The target is a MoaF-like domain-containing protein from Actinomycetes.

Target sequence: MTGNGFAPPPQNDKIGGPSTTELAGTVIEYTYSTGNRYRMEFDPQTLTFHLLEGSAPPHTVTLPYRARLIRCELYLVTWIVKPGIHVTLLVDLAERLVHVSAMMPPNQWEFFDLGHISVVQLPEESHL

Starting nanobody, numbered sequentially along the chain: EVQLVESGGGLVQAGGSLRLSCVASGITIDDDLLAWYRQPPGNERDWVATIFFEFTNYADSVKGRFTVSRDNAKNTLYLQMNSLEPEDTATYYCWDYDYDIWGQGTLVTVSS

Computed backbone of the complex, before any changes:
Amino acid sequence: MTGNGFAPPPQNDKIGGPSTTELAGTVIEYTYSTGNRYRMEFDPQTLTFHLLEGSAPPHTVTLPYRARLIRCELYLVTWIVKPGIHVTLLVDLAERLVHVSAMMPPNQWEFFDLGHISVVQLPEESHL
Amino acid sequence: EVQLVESGGGLVQAGGSLRLSCVASGITIDDDLLAWYRQPPGNERDWVATIFFEFTNYADSVKGRFTVSRDNAKNTLYLQMNSLEPEDTATYYCWDYDYDIWGQGTLVTVSS
Repeated sequence: MTGNGFAPPPQNDKIGGPSTTELAGTVIEYTYSTGNRYRMEFDPQTLTFHLLEGSAPPHTVTLPYRARLIRCELYLVTWIVKPGIHVTLLVDLAERLVHVSAMMPPNQWEFFDLGHISVVQLPEESHL
Repeated sequence: EVQLVESGGGLVQAGGSLRLSCVASGITIDDDLLAWYRQPPGNERDWVATIFFEFTNYADSVKGRFTVSRDNAKNTLYLQMNSLEPEDTATYYCWDYDYDIWGQGTLVTVSS
């Protein structure tokens, strides 16, 4: 806990820190408390998500992402659509949860929710 | 003020081709997530294709026949439709995810 003033972090550190592609080949399906149900498929450099049911029209999107292994079976996953619109997920395969913190279009509203994972398919090279 | 306008629809014989355009005004679509949908007569609106930068995705029913693209200089989204089938008959809509806006649609009729 800092006692005096607020200081911004140093600006010369490498961005993002160590990343991982360990999720490549993983498929999860999960449902947020809103009822929005997604399928998410990870490749090494991109992910593809499918909105299967929910308030928005169903659609499929592929986009680049970054991930960091936090601890065994727990990943921080993030992508940025453009300045002010971003998604961060904490993908907890052990507890079968997806935590989301996102700024969403239109008008950059906050989406902060917890999804329950109903399907996990792991990569063939993994015998988890 | 902000509009998406589709054009290029019409009557075409089965096996033919059409290119749809969606021109944006009042916004710039450069980095937006963009999609095409279609609504067959008497049915719900179905997803057709999505484009985000160089990444594209297609509904299974149109893979290999339809190609989505964009021209940022013209502020325009395109859908090239080849090998058209009567089941492709629908009103086609473009959607800009980032602004959550839709065009008014363009009708494609594919005769057998």

All structures here, and all judgements of whether a change strengthens, weakens or maintains binding, are computed rather than measured.

## Mutant 1: F52Y

F52Y, in the binder's CDR2, is predicted to be helpful. The original phenylalanine rests against target L63 and V81. Tyrosine keeps this hydrophobic contact and adds hydrogen bonds to the backbone of target I80 and V81. The gain probably comes from the hydroxyl, which reaches polar main-chain atoms without displacing the ring. This mutant becomes the baseline.

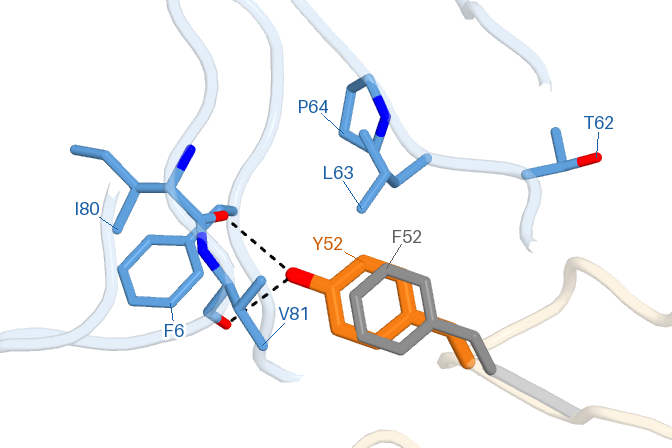
F52Y near target L63, I80 and V81, with the old side chain in gray, the new one in orange and target residues in blue. Each close-up shows one of several predicted models, with close polar atoms joined by dashes; the text counts only contacts that most of the models share.

## Mutant 2: F55S/Y97G/D98H

With F55S/Y97G/D98H, the modelled interaction gets much weaker. In CDR2, F55 covers target T46, T62 and P64, whereas serine offers only a hydrogen bond to the target's T60 backbone. In CDR3, glycine gives up the contacts of Y97 with target V81 and P105, and histidine loses the salt bridge from D98 to target K82. The binder also shifts, pulling its framework residue W47 off target H59 and T60. No single change can be blamed, and the baseline stays.

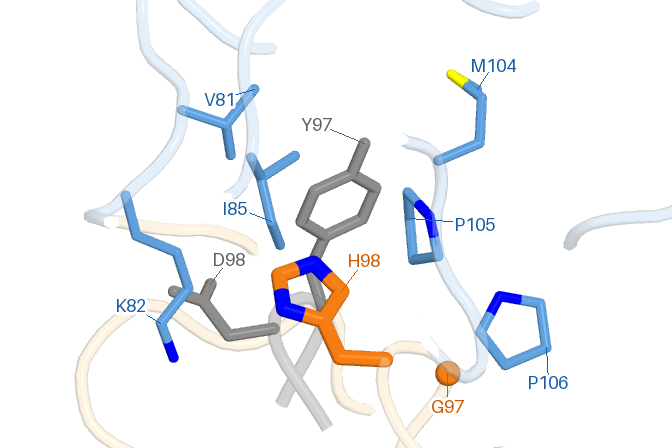
D98H and Y97G beside target V81, K82, I85 and P105.

## Mutant 3: D98E

D98E is predicted to be harmless, though it brings no clear gain. Glutamate, like aspartate, lies against target K82 and I85 and forms a salt bridge with the lysine. The site appears to accept either length of acidic side chain. The baseline keeps D98.

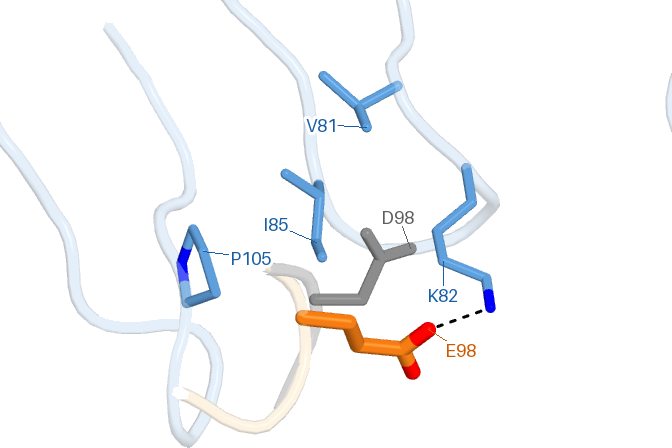
D98E with target K82 and I85.

## Mutant 4: D32N/F53L/Y99N

D32N/F53L/Y99N ranks about level with the baseline. In CDR1, asparagine replaces the salt bridge from D32 to target K82 with a glancing contact. Binder F53 and Y99 only graze the target, so there is little to lose at either position. The salt bridge from position 32 seems dispensable, perhaps because binder D98 also pairs with that lysine. These changes are not kept.

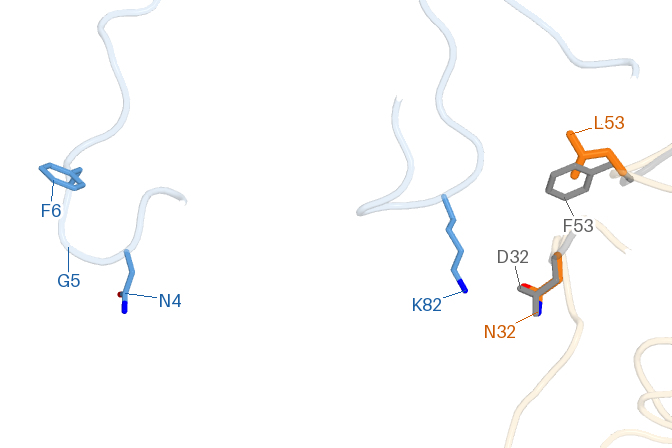
F53L and D32N with target N4, F6 and K82.

## Mutant 5: T50L/Y52P/Y99D

T50L/Y52P/Y99D is predicted to destabilize the complex severely. The mutant cannot be placed reliably on the target, so only the old contacts can be described. In CDR2, T50 hydrogen-bonds to the backbone of target T60, which a leucine side chain cannot do. Proline removes both the ring and the hydroxyl of Y52 and may distort the loop. These losses are plausible causes, although neither is isolated. The baseline is retained.

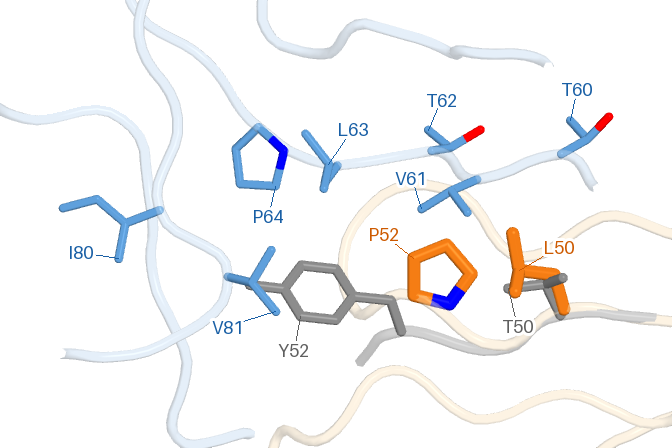
Y52P and T50L, laid onto the baseline pose, near target T60, L63, I80 and V81.

## Mutant 6: D31Y

Predicted affinity is lower for D31Y. This CDR1 aspartate only brushes target V81, while tyrosine lies against target K82 and P83. CDR3 rearranges at the same time: it picks up other contacts, but binder D98 loses its packing with target K82 and I85, and binder D100 leaves target P106. The ring may disturb a better arrangement around the lysine, and it also removes a nearby negative charge. D31 stays.

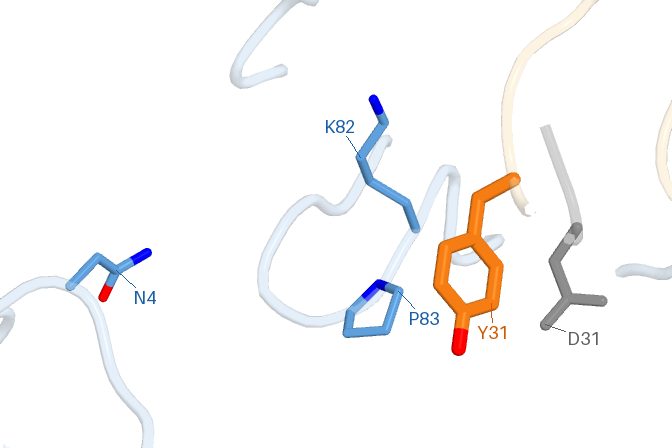
D31Y beside target K82 and P83.

## Mutant 7: Y97H/D98H/Y99W

Y97H/D98H/Y99W ranks far lower and is discarded. Histidine at binder position 97 makes no lasting contact where tyrosine meets target V81 and P105. H98 reaches target K82 and P105 but forms no salt bridge, and W99 remains at the margin. The result suggests that extra rings in CDR3 cannot replace a well-seated tyrosine and a complementary charge.

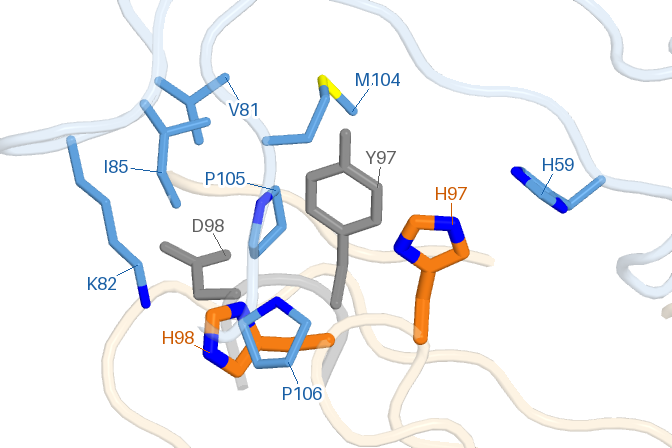
D98H and Y97H near target V81, K82, I85 and P105.

## Mutant 8: F55T

F55T weakens the modelled interaction. The broad face of phenylalanine spans target T46, T62 and P64, but the small threonine only skims target T60 and V61, and the binder adopts a different pose. Since this is a single change, it suggests that the ring itself helps hold CDR2 in place on the target's strands. The baseline keeps F55.

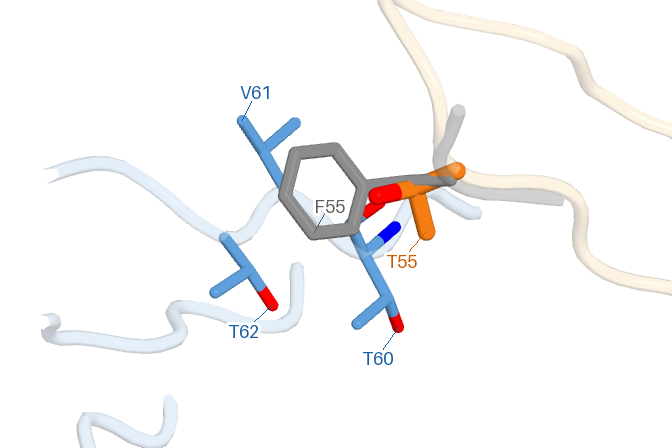
F55T near target T60, V61 and T62, with the old binder laid onto the new pose.

## Mutant 9: Y97E

Y97E is predicted to be harmful. Tyrosine sits against target V81 and P105, a nonpolar surface poorly suited to a carboxylate, and glutamate finds no stable partner. Binder D98 also loses contact with target I85, and binder D100 with target P106. The tyrosine therefore seems to support its CDR3 neighbours as well as making contacts of its own, and it is retained.

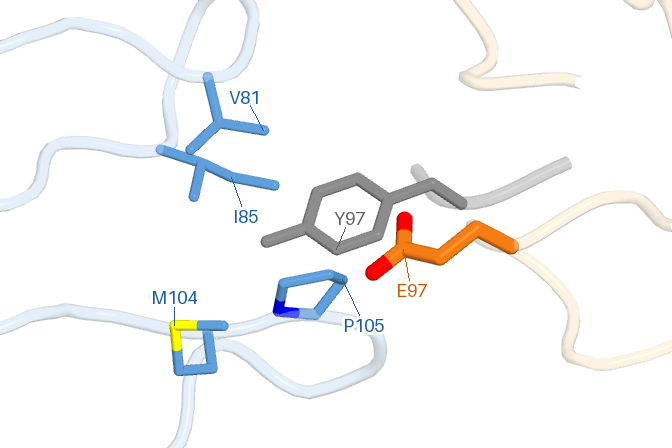
Y97E with target V81, I85 and P105.

## Mutant 10: Y52R/F53Q/F55I

For Y52R/F53Q/F55I, predicted affinity is much lower. Arginine still touches target V81, but it loses the backbone hydrogen bonds of Y52 and brings a positive charge close to target K82. Binder I55 contacts target T60 instead of the patch covered by phenylalanine, and binder Q53 makes only faint contacts. The whole nanobody shifts. Charge repulsion and the loss of aromatic packing may both contribute, and the baseline is unchanged.

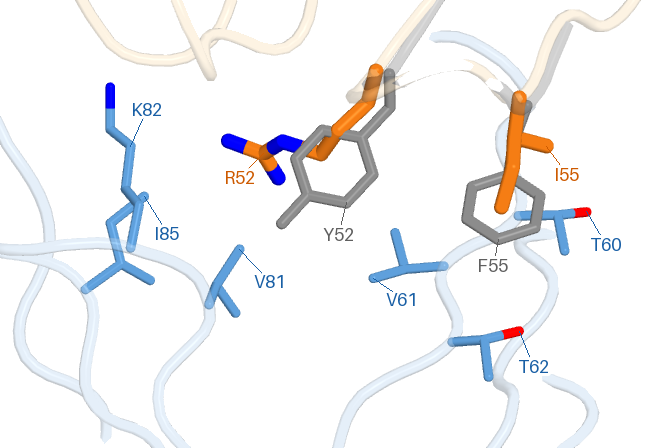
Y52R and F55I near target T60, V81 and K82, with the old binder laid onto the new pose.

## Mutant 11: Y52L/Y97R/D98K

Y52L/Y97R/D98K is predicted to be very harmful. No dependable bound structure emerges, so any explanation rests on the baseline. Leucine cannot make the hydrogen bonds of Y52, arginine puts a charge where Y97 meets nonpolar residues, and lysine reverses the charge that pairs with target K82. None of these changes is carried forward.

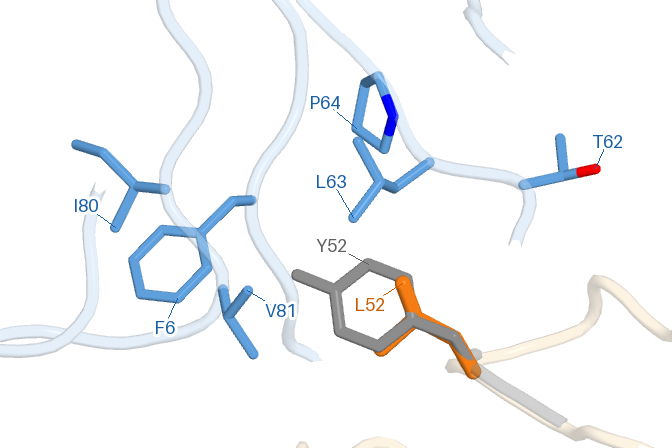
Y52L, laid onto the baseline pose, near target L63, I80 and V81.

## Mutant 12: F53P/F55K/Y97F

F53P/F55K/Y97F ranks far below the baseline and is set aside. Its position on the target is again uncertain. Lysine removes the F55 ring from target T46, T62 and P64, and proline may constrain CDR2. Y97F preserves a ring, but alongside these other changes it cannot show whether the tyrosine hydroxyl matters.

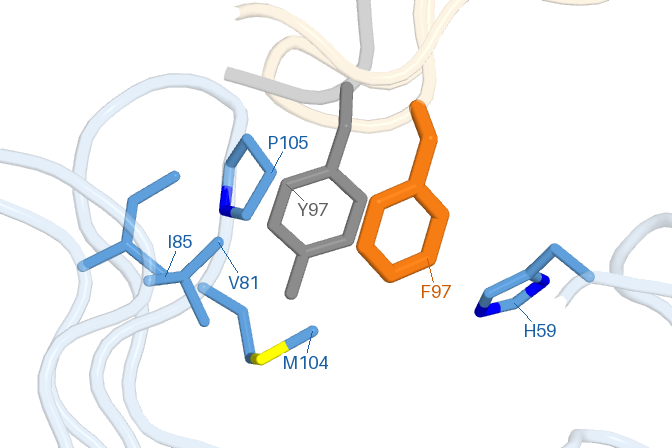
Y97F with target H59, V81 and P105.

## Mutant 13: D100V

D100V is predicted to stabilize the complex. This CDR3 aspartate touches target P106, while valine touches both P105 and P106 in the same target loop. Proline rings present hydrocarbon surfaces and have no backbone NH to donate to a carboxylate, so a nonpolar side chain is probably the better match. This mutant, carrying Y52 and V100, is the new baseline.

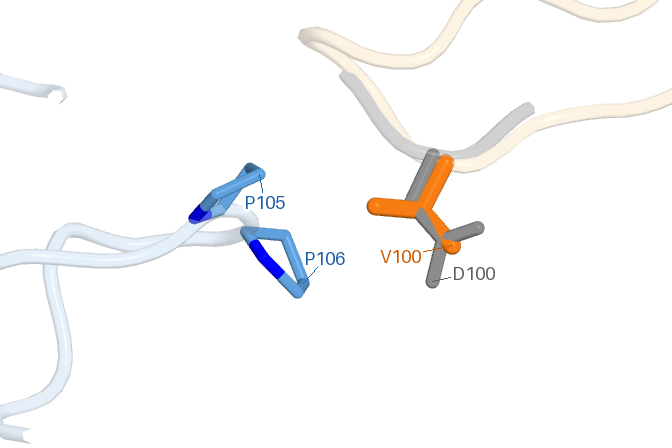
D100V beside target P105 and P106.

## Mutant 14: D32N/Y52F/V100D

The modelled interaction is far weaker with D32N/Y52F/V100D. Binder F52 still meets target L63 and V81 but lacks the backbone hydrogen bonds, D100 has no persistent contact with the target's prolines, and N32 loses the salt bridge to target K82. Two of these changes undo gains that were each made singly, which probably explains much of the drop. The baseline stands.

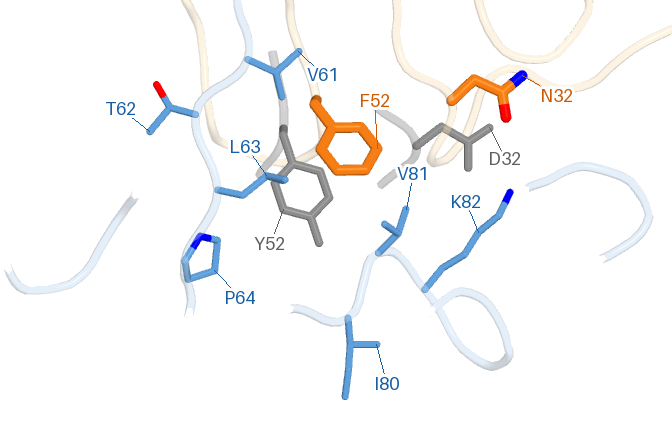
Y52F and D32N near target L63, I80, V81 and K82.

## Mutant 15: F55A/Y97D/D98E

F55A/Y97D/D98E is predicted to destabilize the complex strongly. Alanine abandons the patch that F55 covers, which now includes target L63. Binder D97 lies by target P57, away from the tyrosine's partners, and the nanobody shifts. E98 keeps the salt bridge to target K82 and is harmless alone in mutant 3, so the missing rings are the likelier cause. The mutant is not kept.

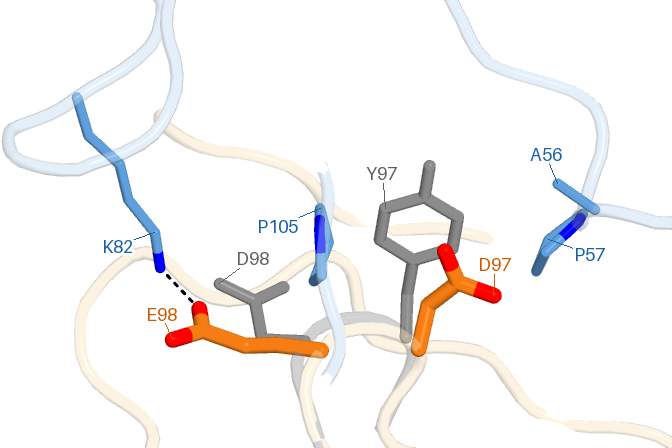
D98E and Y97D near target P57, K82 and P105, with the old binder laid onto the new pose.

## Mutant 16: D32N/F53L/D98E

D32N/F53L/D98E ranks higher. Binder N32 exchanges a salt bridge for a hydrogen bond to target K82, while E98 maintains its own salt bridge and the contact with target I85. Binder L53 reaches target P64, where phenylalanine has no regular partner. Each change appears earlier in a neutral mutant, so the gain may depend on their combination or on the V100 background; the contacts do not settle this. All three enter the baseline.

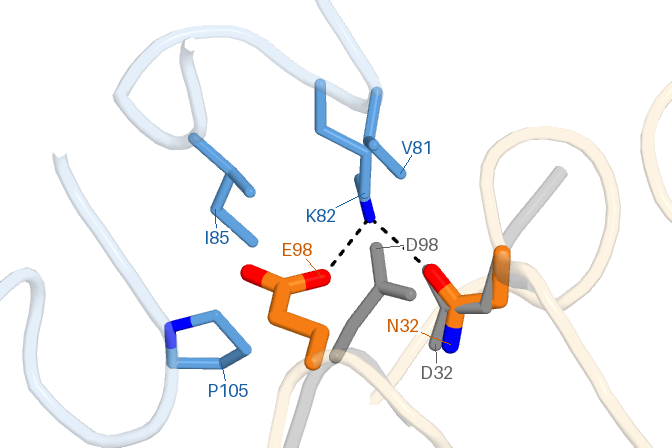
D98E and D32N with target K82 and I85.

## Mutant 17: Y99S

Y99S leaves predicted affinity essentially unchanged. Tyrosine and serine both make only marginal contact with target P106. Unlike its CDR3 neighbours, this side chain seems to contribute little to the interface. The baseline keeps Y99.

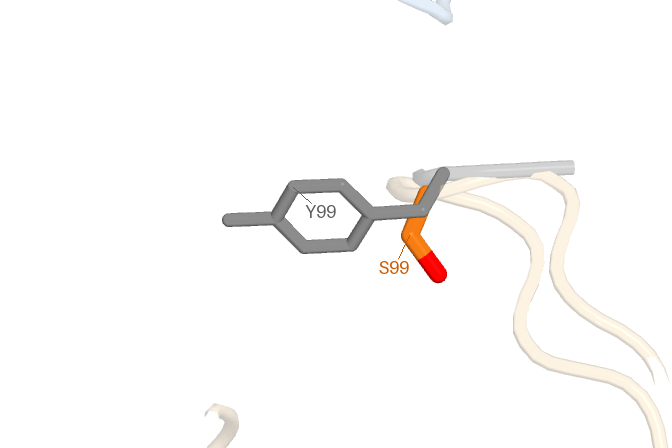
Y99S, with no target residue close enough to be drawn.

## Mutant 18: T28D/L33V/V100F

With T28D/L33V/V100F, the modelled interaction gets stronger. Binder F100 keeps valine's contacts with target P105 and P106 and extends to target A56. In CDR1, V33 preserves leucine's contact with target V61, and D28 just reaches target K82. Elsewhere, binder D31 gains a salt bridge to that lysine and binder Y97 meets target H59, while the N32 hydrogen bond and the L53 contact disappear. Wider nonpolar coverage and more negative charge near the lysine could both help, but their effects cannot be separated. All three changes are kept.

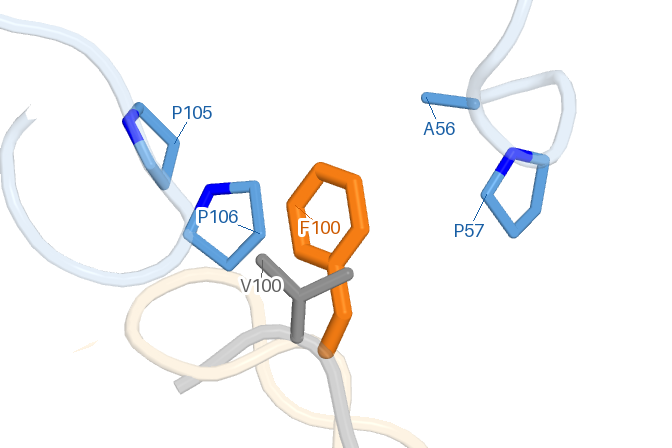
V100F with target A56, P105 and P106.

## The final design and the target's preferences

Mutant 18 is the best design overall. It differs from the start by T28D/D32N/L33V/F52Y/F53L/D98E/D100F, ranks far higher, and has a confidently predicted interface.

Final sequence: EVQLVESGGGLVQAGGSLRLSCVASGIDIDDNVLAWYRQPPGNERDWVATIYLEFTNYADSVKGRFTVSRDNAKNTLYLQMNSLEPEDTATYYCWDYEYFIWGQGTLVTVSS

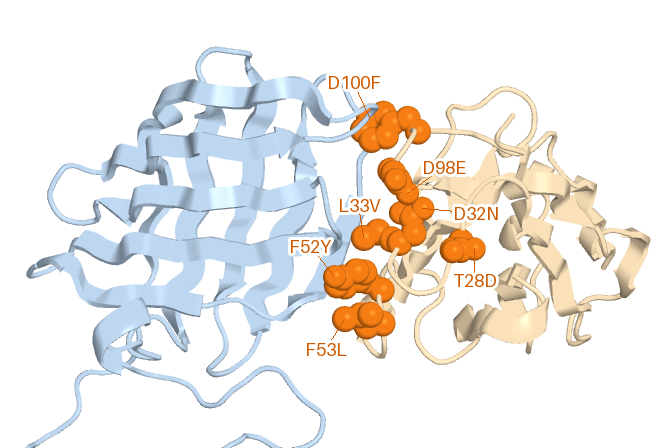
The whole final complex, with the target in pale blue, the binder in pale orange and side chains that differ from the start as orange spheres.

The predictions favor a binder that covers the target's strands and proline-rich loops with rings. Position 52 is best served by tyrosine, which contacts target L63 and V81 while hydrogen-bonding to the backbone. Position 55 favors phenylalanine over target T46, T62, L63 and P64, and position 97 favors tyrosine against target H59, V81 and P105. Position 100 prefers a nonpolar side chain, valine or phenylalanine, beside target P105 and P106.

Target K82 calls for an acidic partner, either aspartate or glutamate at binder position 98, joined in the final model by binder D31. Positions 32, 53 and 99 appear more permissive. Binder Y37, W47, T50, N57, W95 and W102 line the target stretch from P57 to T62, although none is tested alone.

The predictions argue against small replacements for binder F55, acids at positions 97 and 100, and tyrosine at position 31. On the less direct evidence of combined changes, they also disfavor proline in CDR2 and positive charge near target K82.